# Reading a Nanobody Interface on the Toxin RelE

## The helical face and the starting design

A phenylalanine sits exposed on a helix of this target, an oily aromatic ring with acidic side chains close by. A binder here has to cover grease and answer negative charge within a few ångströms. The target is RelE, a bacterial toxin from a toxin–antitoxin pair, and the binder is a nanobody, a single antibody domain that makes contact mainly through three loops, CDR1, CDR2 and CDR3. Everything below, structures and outcomes alike, is a model's computed expectation, plausible but not tested in the laboratory.

Target, RelE: MKVIVRAKAKDDIDDLFAWIAKDNSTVAIKMVVNVHAHINRLETDGLAHMGHAGTVAGTLELVVYPYIIVYKVYERREIVIISVVHGARNR

Starting nanobody: EVQLVESGGGTVQPGGSLRLSCEVSGTIFDDHIFGWDRQAPGKQRELVATITRSGRTYYADSVKGRFAISRDKDKNTVYLEMNNLKPEDTAVYYCDVFHIPGRSRSDIISWGQGTQVTVSS

Computed backbone of the complex, before any changes:
Amino acid sequence: MKVIVRAKAKDDIDDLFAWIAKDNSTVAIKMVVNVHAHINRLETDGLAHMGHAGTVAGTLELVVYPYIIVYKVYERREIVIISVVHGARNR
Amino acid sequence: EVQLVESGGGTVQPGGSLRLSCEVSGTIFDDHIFGWDRQAPGKQRELVATITRSGRTYYADSVKGRFAISRDKDKNTVYLEMNNLKPEDTAVYYCDVFHIPGRSRSDIISWGQGTQVTVSS
């Protein structure tokens, strides 16, 4: 599986990093590592659909508390990471 | 190899202003989040400002409303405008580079040699 991280999702990861880093840059790094670890797990054959159905039709959601990775799986063995949102923000 | 060169530090009176500059070389400027740390004698480093790849800014509560971070890709330079300076702002200020990979491992945080800011009468 090939994973493509869209510009929106890159911005979301930057934003969560910067938000956490205000209080602790070590914690911010650990969270980003954990988010990327979950994204990388989707590259493994058989794990692309391990997220649950998203609120937008055709999307999947993978929880990395307190964040949610929103993604879509395409036929050409591609996974697109659409966004990374805070679960409490609801949008 | 990433190189960061800070400048613009100095001594100012309370209420004064300074503009710090950080020239970035050895990397693609647009690929990084940048920040400014400071360390006062006997204190731990404090991240006071961050600017994302898309230009969003974040500040510590202690400097919010007084400091402004910016980036200029044409000059490969990150700035920190510091206004209404207070004695507690006295510290060595470091420019930070955060490389955020699209993979499982976080990137190396790098910083420069620092520039001294002293706020005293």
């Amino acid at each position: 599986m090939k994973v493509i991280v869209r510009a929106k999702a890159k911005d979301d990861i930057d934003d969560l990093f910067a938000w956490i880093a205000k209080d602790n840059s070590t914690v911010a790094i650990k969270m980003v590592v954990n988010v990327h670890a979950h994204i990388n797990r989707l590259e493994t054959d058989g794990l692309a659909h391990m997220g649950h159905a998203g609120t937008v039709a055709g999307t999947l959601e993978l929880v990395v508390y307190p964040y949610i990775i929103v993604y879509k799986v395409y036929e050409r063995r591609e996974i697109v990471i659409i966004s990374v949102v805070h679960g409490a923000r609801n949008r | 190899e990433v190189q960061l060169v800070e400048s613009g530090g100095g001594t100012v009176q309370p209420g004064g202003s300074l503009r710090l500059s950080c020239e970035v070389s050895g990397t693609i400027f647009d690929d990084h989040i940048f920040g400014w740390d400071r360390q006062a004698p006997g204190k731990q480093r404090e991240l006071v400002a961050t600017i994302t790849r898309s230009g969003r800014t974040y500040y510590a509560d202690s400097v919010k409303g007084r400091f402004a971070i910016s980036r200029d890709k044409d000059k490969n330079t990150v700035y920190l405008e510091m206004n209404n300076l207070k004695p507690e702002d006295t510290a060595v200020y470091y420019c930070d580079v955060f490389h955020i990979p699209g993979r499982s491992r976080s990137d190396i945080i790098s910083w420069g040699q620092g520039t001294q800011v002293t706020v005293s009468s």

Residue numbers simply count along each chain as shown, not by an antibody numbering scheme.

The phenylalanine is the target's Phe17. In the starting design, the binder's Ile33 (CDR1), Phe98 and Ile100 (both CDR3) rest against it. CDR2 faces the acids: Arg53 forms a salt bridge with the target's Asp14, while Arg56 does the same with Asp15, which also takes a hydrogen bond from Tyr58. At the far side, the binder's Ile109 lies against the target's Ile29. This design is the first "current lead", the version each new swap is judged against.

## The edge of CDR2 and the floor of CDR1

Trial 1 is Y59G. Tyr59 sits at the edge of CDR2, where it only grazes the target's Lys22. The variant ranks lower than the current lead, which stays as it was. The model gives no clear placement for Gly59, so the contacts explain little; glycine has no side chain, and losing the tyrosine's bulk may matter more than its slight contact suggests.

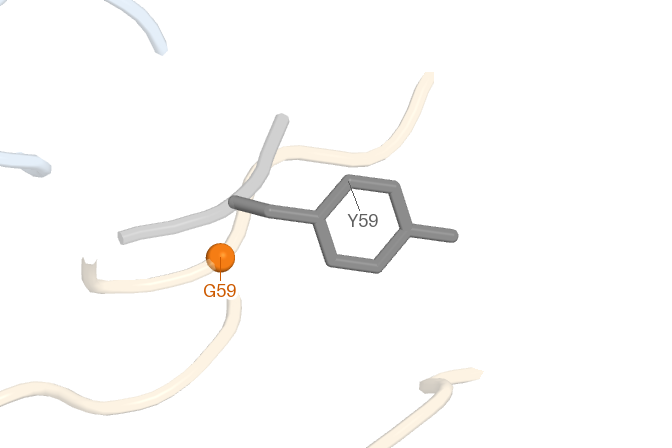
Y59G, with the old side chain in gray and the new one in orange; target residues are blue in these close-ups, but none is near enough to be drawn here. Dashes in these pictures mark polar contacts in a single prediction; the text goes by what most predictions agree on, which may be fewer bonds.

Trial 2 is I33V. Ile33, in CDR1, rests against the target's Asp14 and Phe17. The variant ranks level with the current lead, and the swap is not kept. Val33 touches the same two residues, which suggests that a slightly smaller greasy side chain still fills this spot.

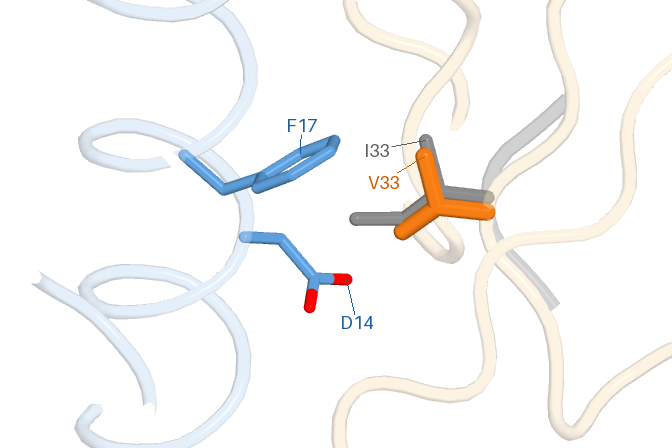
I33V beside the target's Asp14 and Phe17.

## CDR3 over Phe17, and Tyr58 beside Asp15

Trial 3 is I100Y. Ile100, in CDR3, lies against the target's Phe17. The predicted effect is neutral, and the isoleucine stays. The binder settles differently, though: Tyr100 leaves Phe17 for Lys10 and Ile13 and hydrogen-bonds to Asp14. Elsewhere, the binder's Asp31 and Arg53 gain salt bridges with Lys10 and Asp11, while Thr50 and Thr52 lose their contacts with Ala18 and Asp14. Gains and losses may roughly cancel.

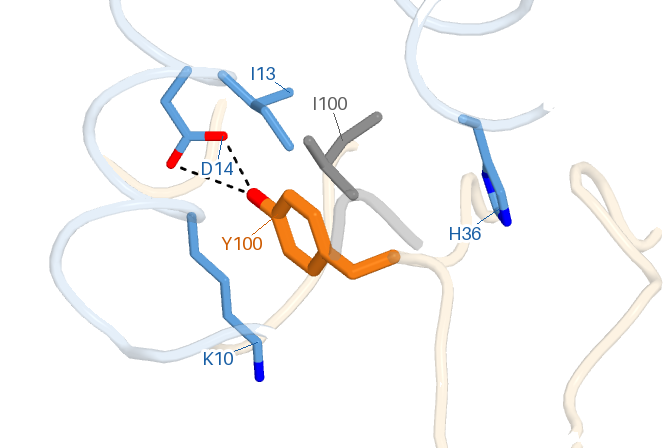
I100Y with the target's Lys10, Ile13, Asp14 and His36, the old binder laid onto the new pose.

Trial 4 pairs Y58I with R103L. Tyr58, in CDR2, hydrogen-bonds to the target's Asp15 and lies against Asp15 and Ala18; Arg103, in CDR3, just brushes Glu43. The pair is disfavored by the calculation, and neither swap is kept. Neither new side chain is placed clearly. Isoleucine cannot hydrogen-bond to Asp15 through its side chain, which may contribute, but the trial cannot divide the blame between the two swaps.

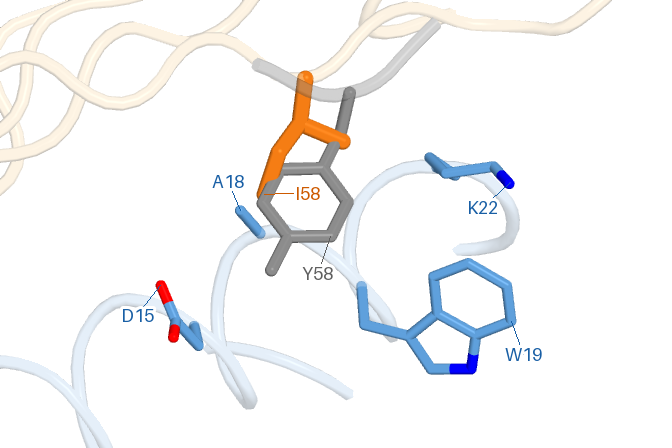
Y58I beside the target's Asp15, Ala18, Trp19 and Lys22.

Trial 5 pairs I100L with P101E. Ile100 lies against the target's Phe17, and Pro101 makes a hydrogen bond to His36 through its backbone. This variant ranks far higher and becomes the current lead, with both swaps carried forward. Leu100 now reaches Ile13, Phe17 and Val32, and its own backbone takes over the hydrogen bond to His36, which Glu101 only skims. The binder's Arg105 also gains contact with Ile29. The wider greasy contact at position 100 is a likely reason, though the share owed to Glu101 is unknown.

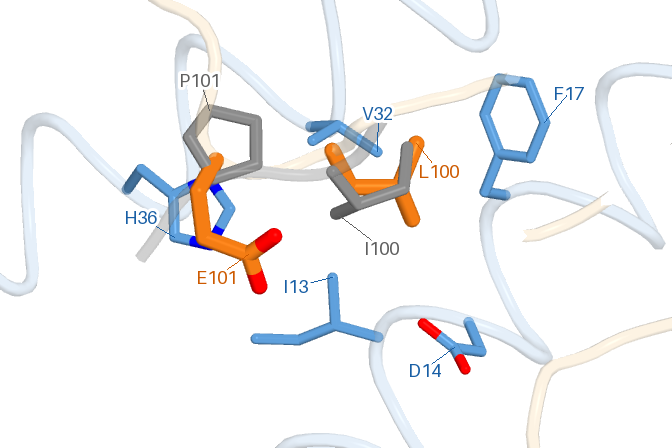
I100L and P101E near the target's Ile13, Asp14, Phe17, Val32 and His36.

## The arginines of CDR2 and the greasy core of CDR3

Trial 6 is R53K. Arg53 holds a salt bridge with the target's Asp14. The swap is predicted to weaken binding greatly, so the arginine stays. Lys53 pairs with Asp11 instead, keeping only packing and a backbone hydrogen bond at Asp14. As the pose shifts, Tyr58 loses its hydrogen bond to Asp15 and its contact with Trp19, bonding to the backbone of Ala18 instead. Positive charge alone appears not to be enough here; arginine's larger, flatter charged group may hold Asp14 better.

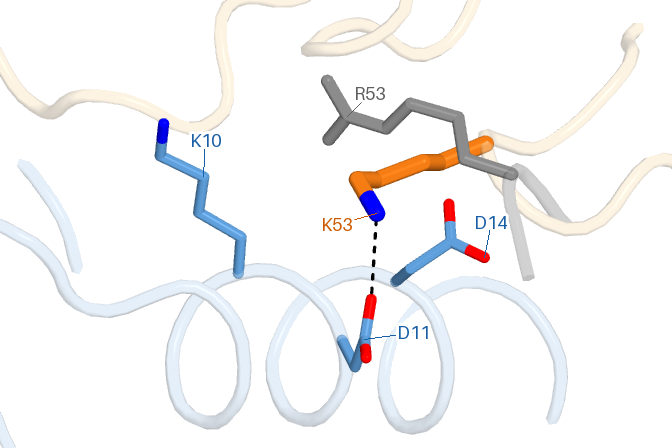
R53K near the target's Lys10, Asp11 and Asp14.

Trial 7 pairs R53H with Y59L. Arg53 again starts from its salt bridge with Asp14, and Tyr59 from its faint touch on Lys22. The pair ranks far lower, and the current lead stands. Neither new residue has a clear placement. Histidine is often uncharged near neutral pH, so it may answer Asp14 poorly, but Y59L could share the cost.

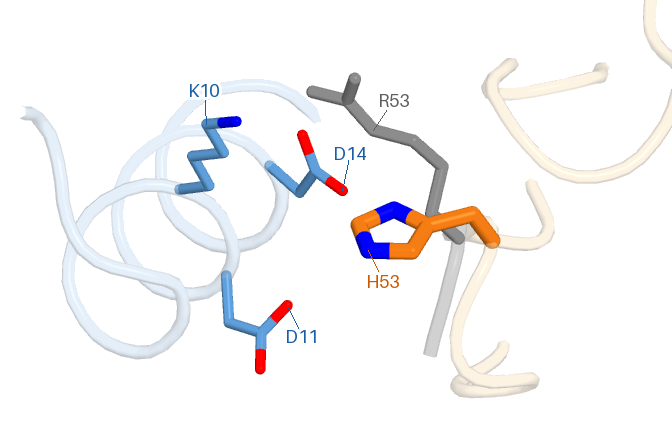
R53H near the target's Lys10, Asp11 and Asp14, the variant laid onto the earlier design's pose.

Trial 8 is F98L. Phe98, in CDR3, sits against the target's Phe17. The swap is strongly disfavored by the calculation and is dropped. Leu98 still touches Phe17, but the pose moves and Leu100 loses both Ile13 and Phe17. The likely lesson is that leucine, smaller and not aromatic, covers too little of this surface to keep its neighbor in place.

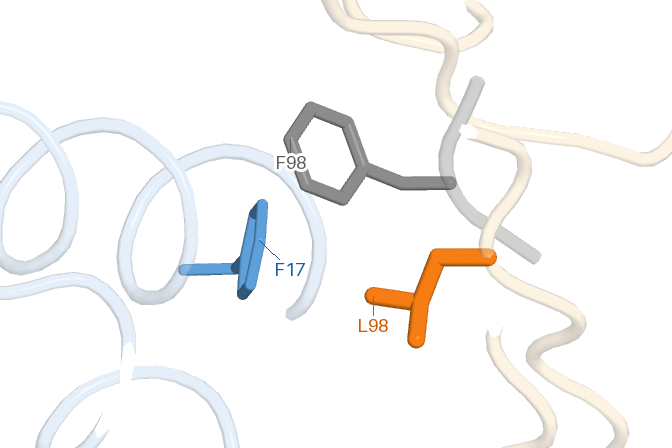
F98L beside the target's Phe17.

Trial 9 pairs R56I with Y59M. Arg56, in CDR2, packs against the target's Asp15 and forms a salt bridge with it; Tyr59 just reaches Lys22. The predicted effect is strongly negative, and both original residues stay. The model places neither replacement clearly. An uncharged isoleucine cannot pair with Asp15, a plausible cause, though Y59M is not ruled out.

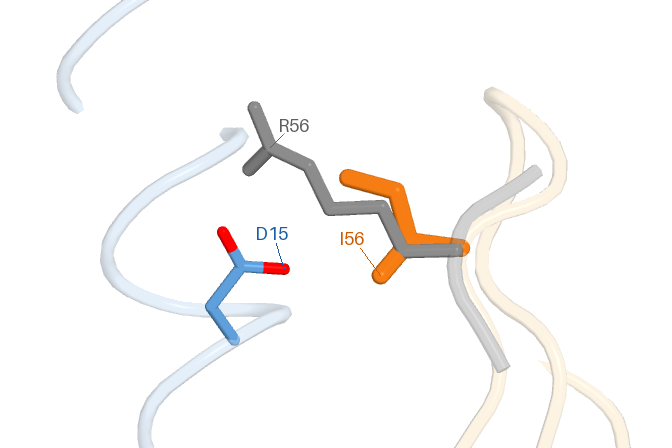
R56I beside the target's Asp15, the variant laid onto the earlier design's pose.

Trial 10 pairs L100V with E101P. Leu100 covers the target's Ile13, Phe17 and Val32 and makes its backbone hydrogen bond to His36, which Glu101 lightly touches. The variant is predicted to bind far worse, and the current lead is unchanged. Val100 keeps no lasting contact, while Pro101 lies against Val32 and His36. Tyr58 also loses Trp19, and Arg105 loses Ile29. Valine is shorter than leucine and may not reach the greasy patch, but the two swaps remain entangled.

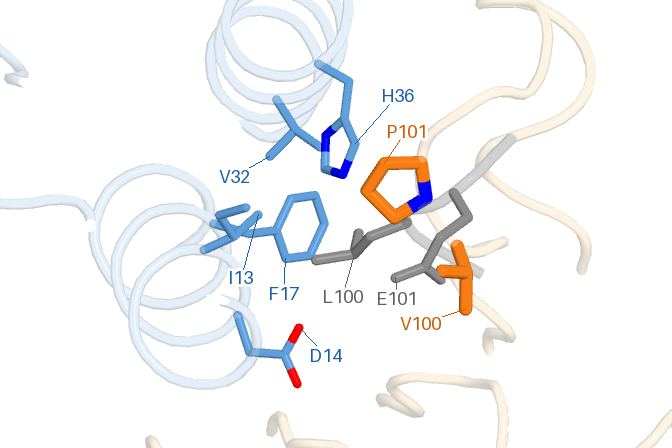
L100V and E101P near the target's Ile13, Asp14, Phe17, Val32 and His36.

## Tyr58 again, and the outer parts of the loops

Trial 11 pairs Y58F with I108L. Tyr58 hydrogen-bonds to the target's Asp15 and lies against Ala18 and Trp19; Ile108, in CDR3, makes slight contact with Ile29 and Val33. The pair ranks lower and is set aside. Phe58 keeps Ala18 and Trp19 and rests on Asp15, but it has no hydroxyl and the hydrogen bond is gone. Leu108 touches what Ile108 did, while Arg105 loses Ile29. The missing hydrogen bond is a reasonable suspect, not an isolated cause.

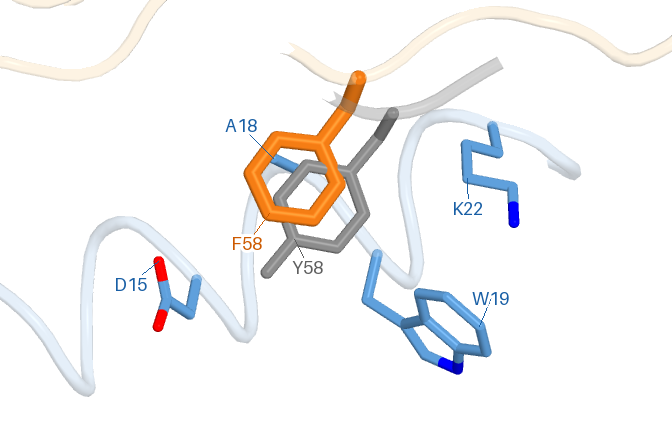
Y58F beside the target's Asp15, Ala18, Trp19 and Lys22.

Trial 12 pairs D30S with G102N. Asp30, in CDR1, has no lasting contact with the target, and Gly102, in CDR3, only skims Val33. This variant is favored by the calculation and becomes the current lead, carrying both swaps. Ser30 still touches nothing steadily, and Asn102 merely grazes His36. The clearer changes are nearby: Arg103 now lies against His36 and Ile39, and Arg53 packs against Asp14, although Leu100 loses its backbone hydrogen bond to His36 and Arg105 loses Ile29. The new arginine contacts may help, but the contacts do not show which swap matters.

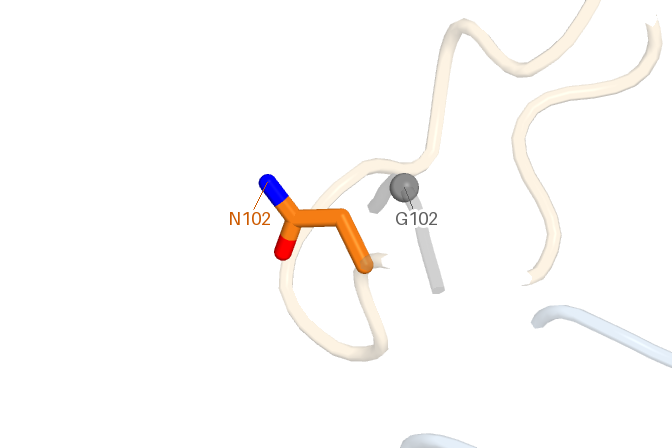
G102N, the old binder laid onto the new pose, with no target residue near enough to be drawn.

Trial 13 is I109R. Ile109, late in CDR3, has no steady contact in the current lead. The swap is predicted to strengthen binding, and Arg109 is carried forward in a new current lead. It hydrogen-bonds to the target's Ser25 and lies along Ile29. A long side chain with both a greasy stem and a polar end probably suits this mixed spot.

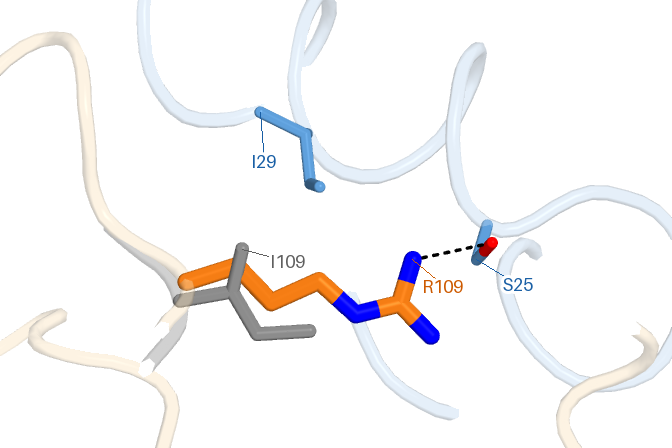
I109R beside the target's Ser25 and Ile29.

## Asp14 revisited, and Arg103 on the far helix

Trial 14 pairs I33L with R53K. Ile33 rests on the target's Asp14 and Phe17; Arg53 meets Asp14 with a salt bridge, packing and a backbone hydrogen bond. The pair is predicted to bind worse, and neither swap is kept. Leu33 retains both contacts, whereas Lys53 keeps only the salt bridge. Leu100 regains its backbone hydrogen bond to His36 but loses Ile13. The thinner hold on Asp14 may explain the drop, in line with R53K alone, though I33L is untested by itself.

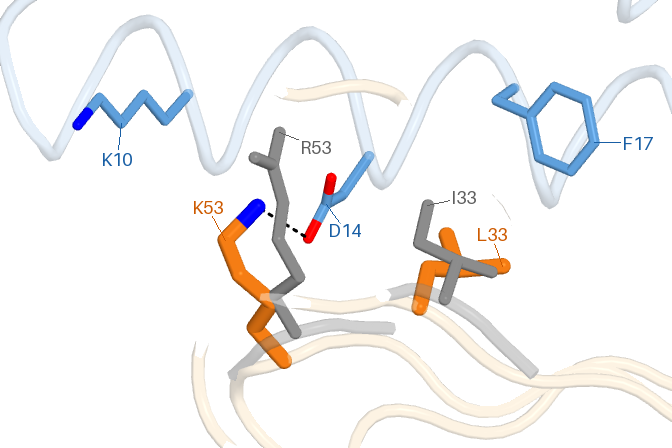
R53K and I33L near the target's Lys10, Asp14 and Phe17.

Trial 15 pairs Y58H with R103L. Tyr58 hydrogen-bonds to the target's Asp15 and covers Ala18 and Trp19. Arg103 now does much more than at the start: it lies against Val3, His36 and Ile39, hydrogen-bonds to Asn40 through both side chain and backbone, and forms a salt bridge with Glu43. The variant ranks far lower, and the current lead holds. His58 keeps contact with Asp15 and Ala18 but not the hydrogen bond; Leu103 rests on Val32, Val33 and His36. New contacts with Asp11 from Ser54 and Arg56 do not make up the difference. Leucine's lack of charge probably costs the link to Glu43, but Y58H may contribute too.

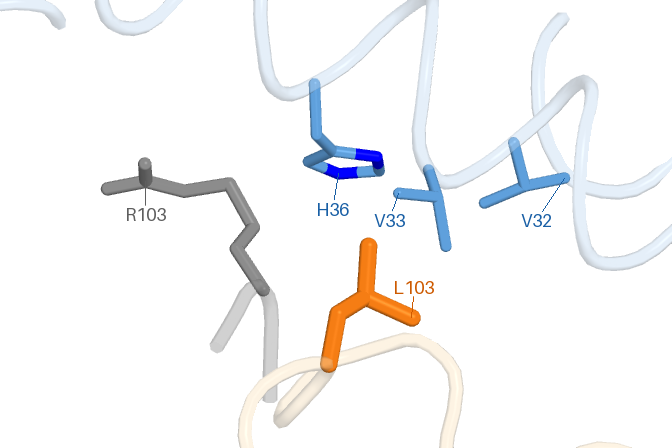
R103L near the target's Val32, Val33 and His36, the old binder laid onto the new pose.

Trial 16 is S106A. Ser106, in CDR3, lightly meets the target's Ile29 and Val33. The variant ranks about even, and the serine stays. Ala106 makes the same faint contacts, so the serine's hydroxyl seems to add little.

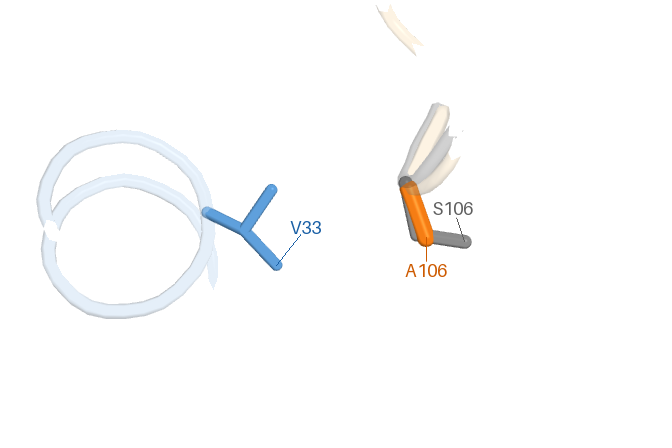
S106A beside the target's Val33.

Trial 17 is R103Q. Arg103 starts from the same broad set of contacts, from Val3 to Glu43. The swap is predicted to weaken binding, and the arginine is retained. Gln103 keeps only His36, and Leu100 loses Ile13. Glutamine is polar but uncharged, so it cannot replace the salt bridge with Glu43, a likely part of the loss.

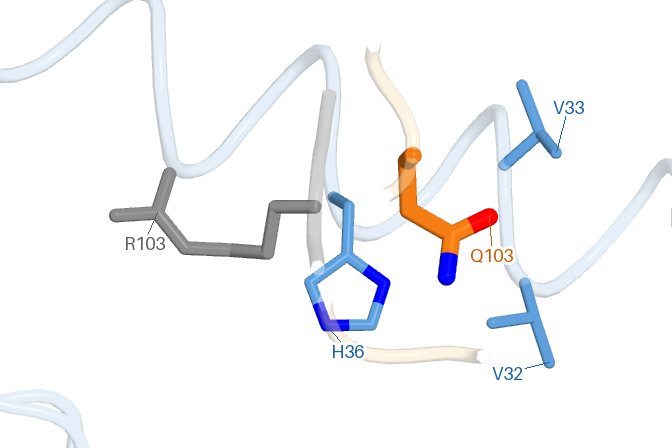
R103Q near the target's Val32, Val33 and His36, the old binder laid onto the new pose.

The overall best is therefore the lead from trial 13, which ranks far higher than the starting design. It carries D30S, I100L, P101E, G102N and I109R.

Final nanobody: EVQLVESGGGTVQPGGSLRLSCEVSGTIFSDHIFGWDRQAPGKQRELVATITRSGRTYYADSVKGRFAISRDKDKNTVYLEMNNLKPEDTAVYYCDVFHLENRSRSDIRSWGQGTQVTVSS

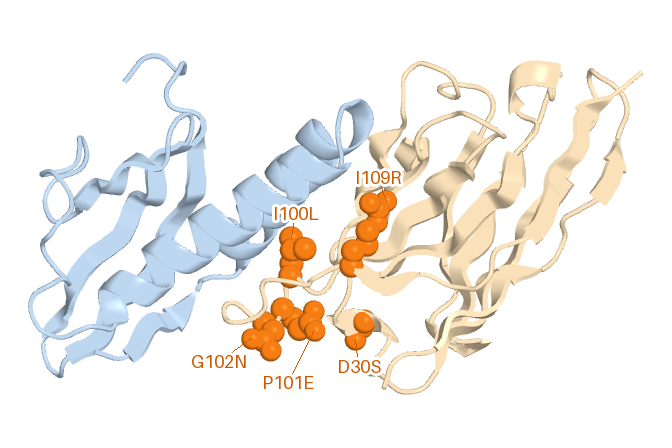
The whole final complex, with the target in pale blue, the binder in pale orange, and the side chains that differ from the start as orange spheres.

## What RelE wants from a binder

The predictions favor a greasy center ringed by well-placed positive charge. At the center, position 98 wants an aromatic ring against the target's Phe17; leucine alone is a large step down. Position 100 seems to want leucine, spanning Ile13, Phe17 and Val32, though its gain came with Glu101 and its loss to valine came with Pro101. Position 33 needs a modest greasy side chain, and valine serves about as well as isoleucine.

Around that center, Arg53 should stay arginine: even lysine is costly opposite Asp14. Arg56 probably matters for its charge opposite Asp15, though it was tested only alongside a change at Tyr59. Tyr58 appears to need both its ring and its hydroxyl, since isoleucine, phenylalanine and histidine all accompany lower ranks, always with a second swap. Tyr59 is worth keeping despite its faint contact, as glycine alone is disfavored.

On the far side, Arg103 is favored for reaching Asn40 and Glu43, and Arg109 for joining Ser25 to Ile29. Ser30 and Asn102 helped as a pair, for reasons the contacts leave open. What to avoid is trading the arginines that face acids for neutral side chains, or trimming the ring over Phe17. A surviving contact is not enough reassurance: Leu98 still touches Phe17, and Lys53 still finds an acid, yet both are predicted to bind far worse.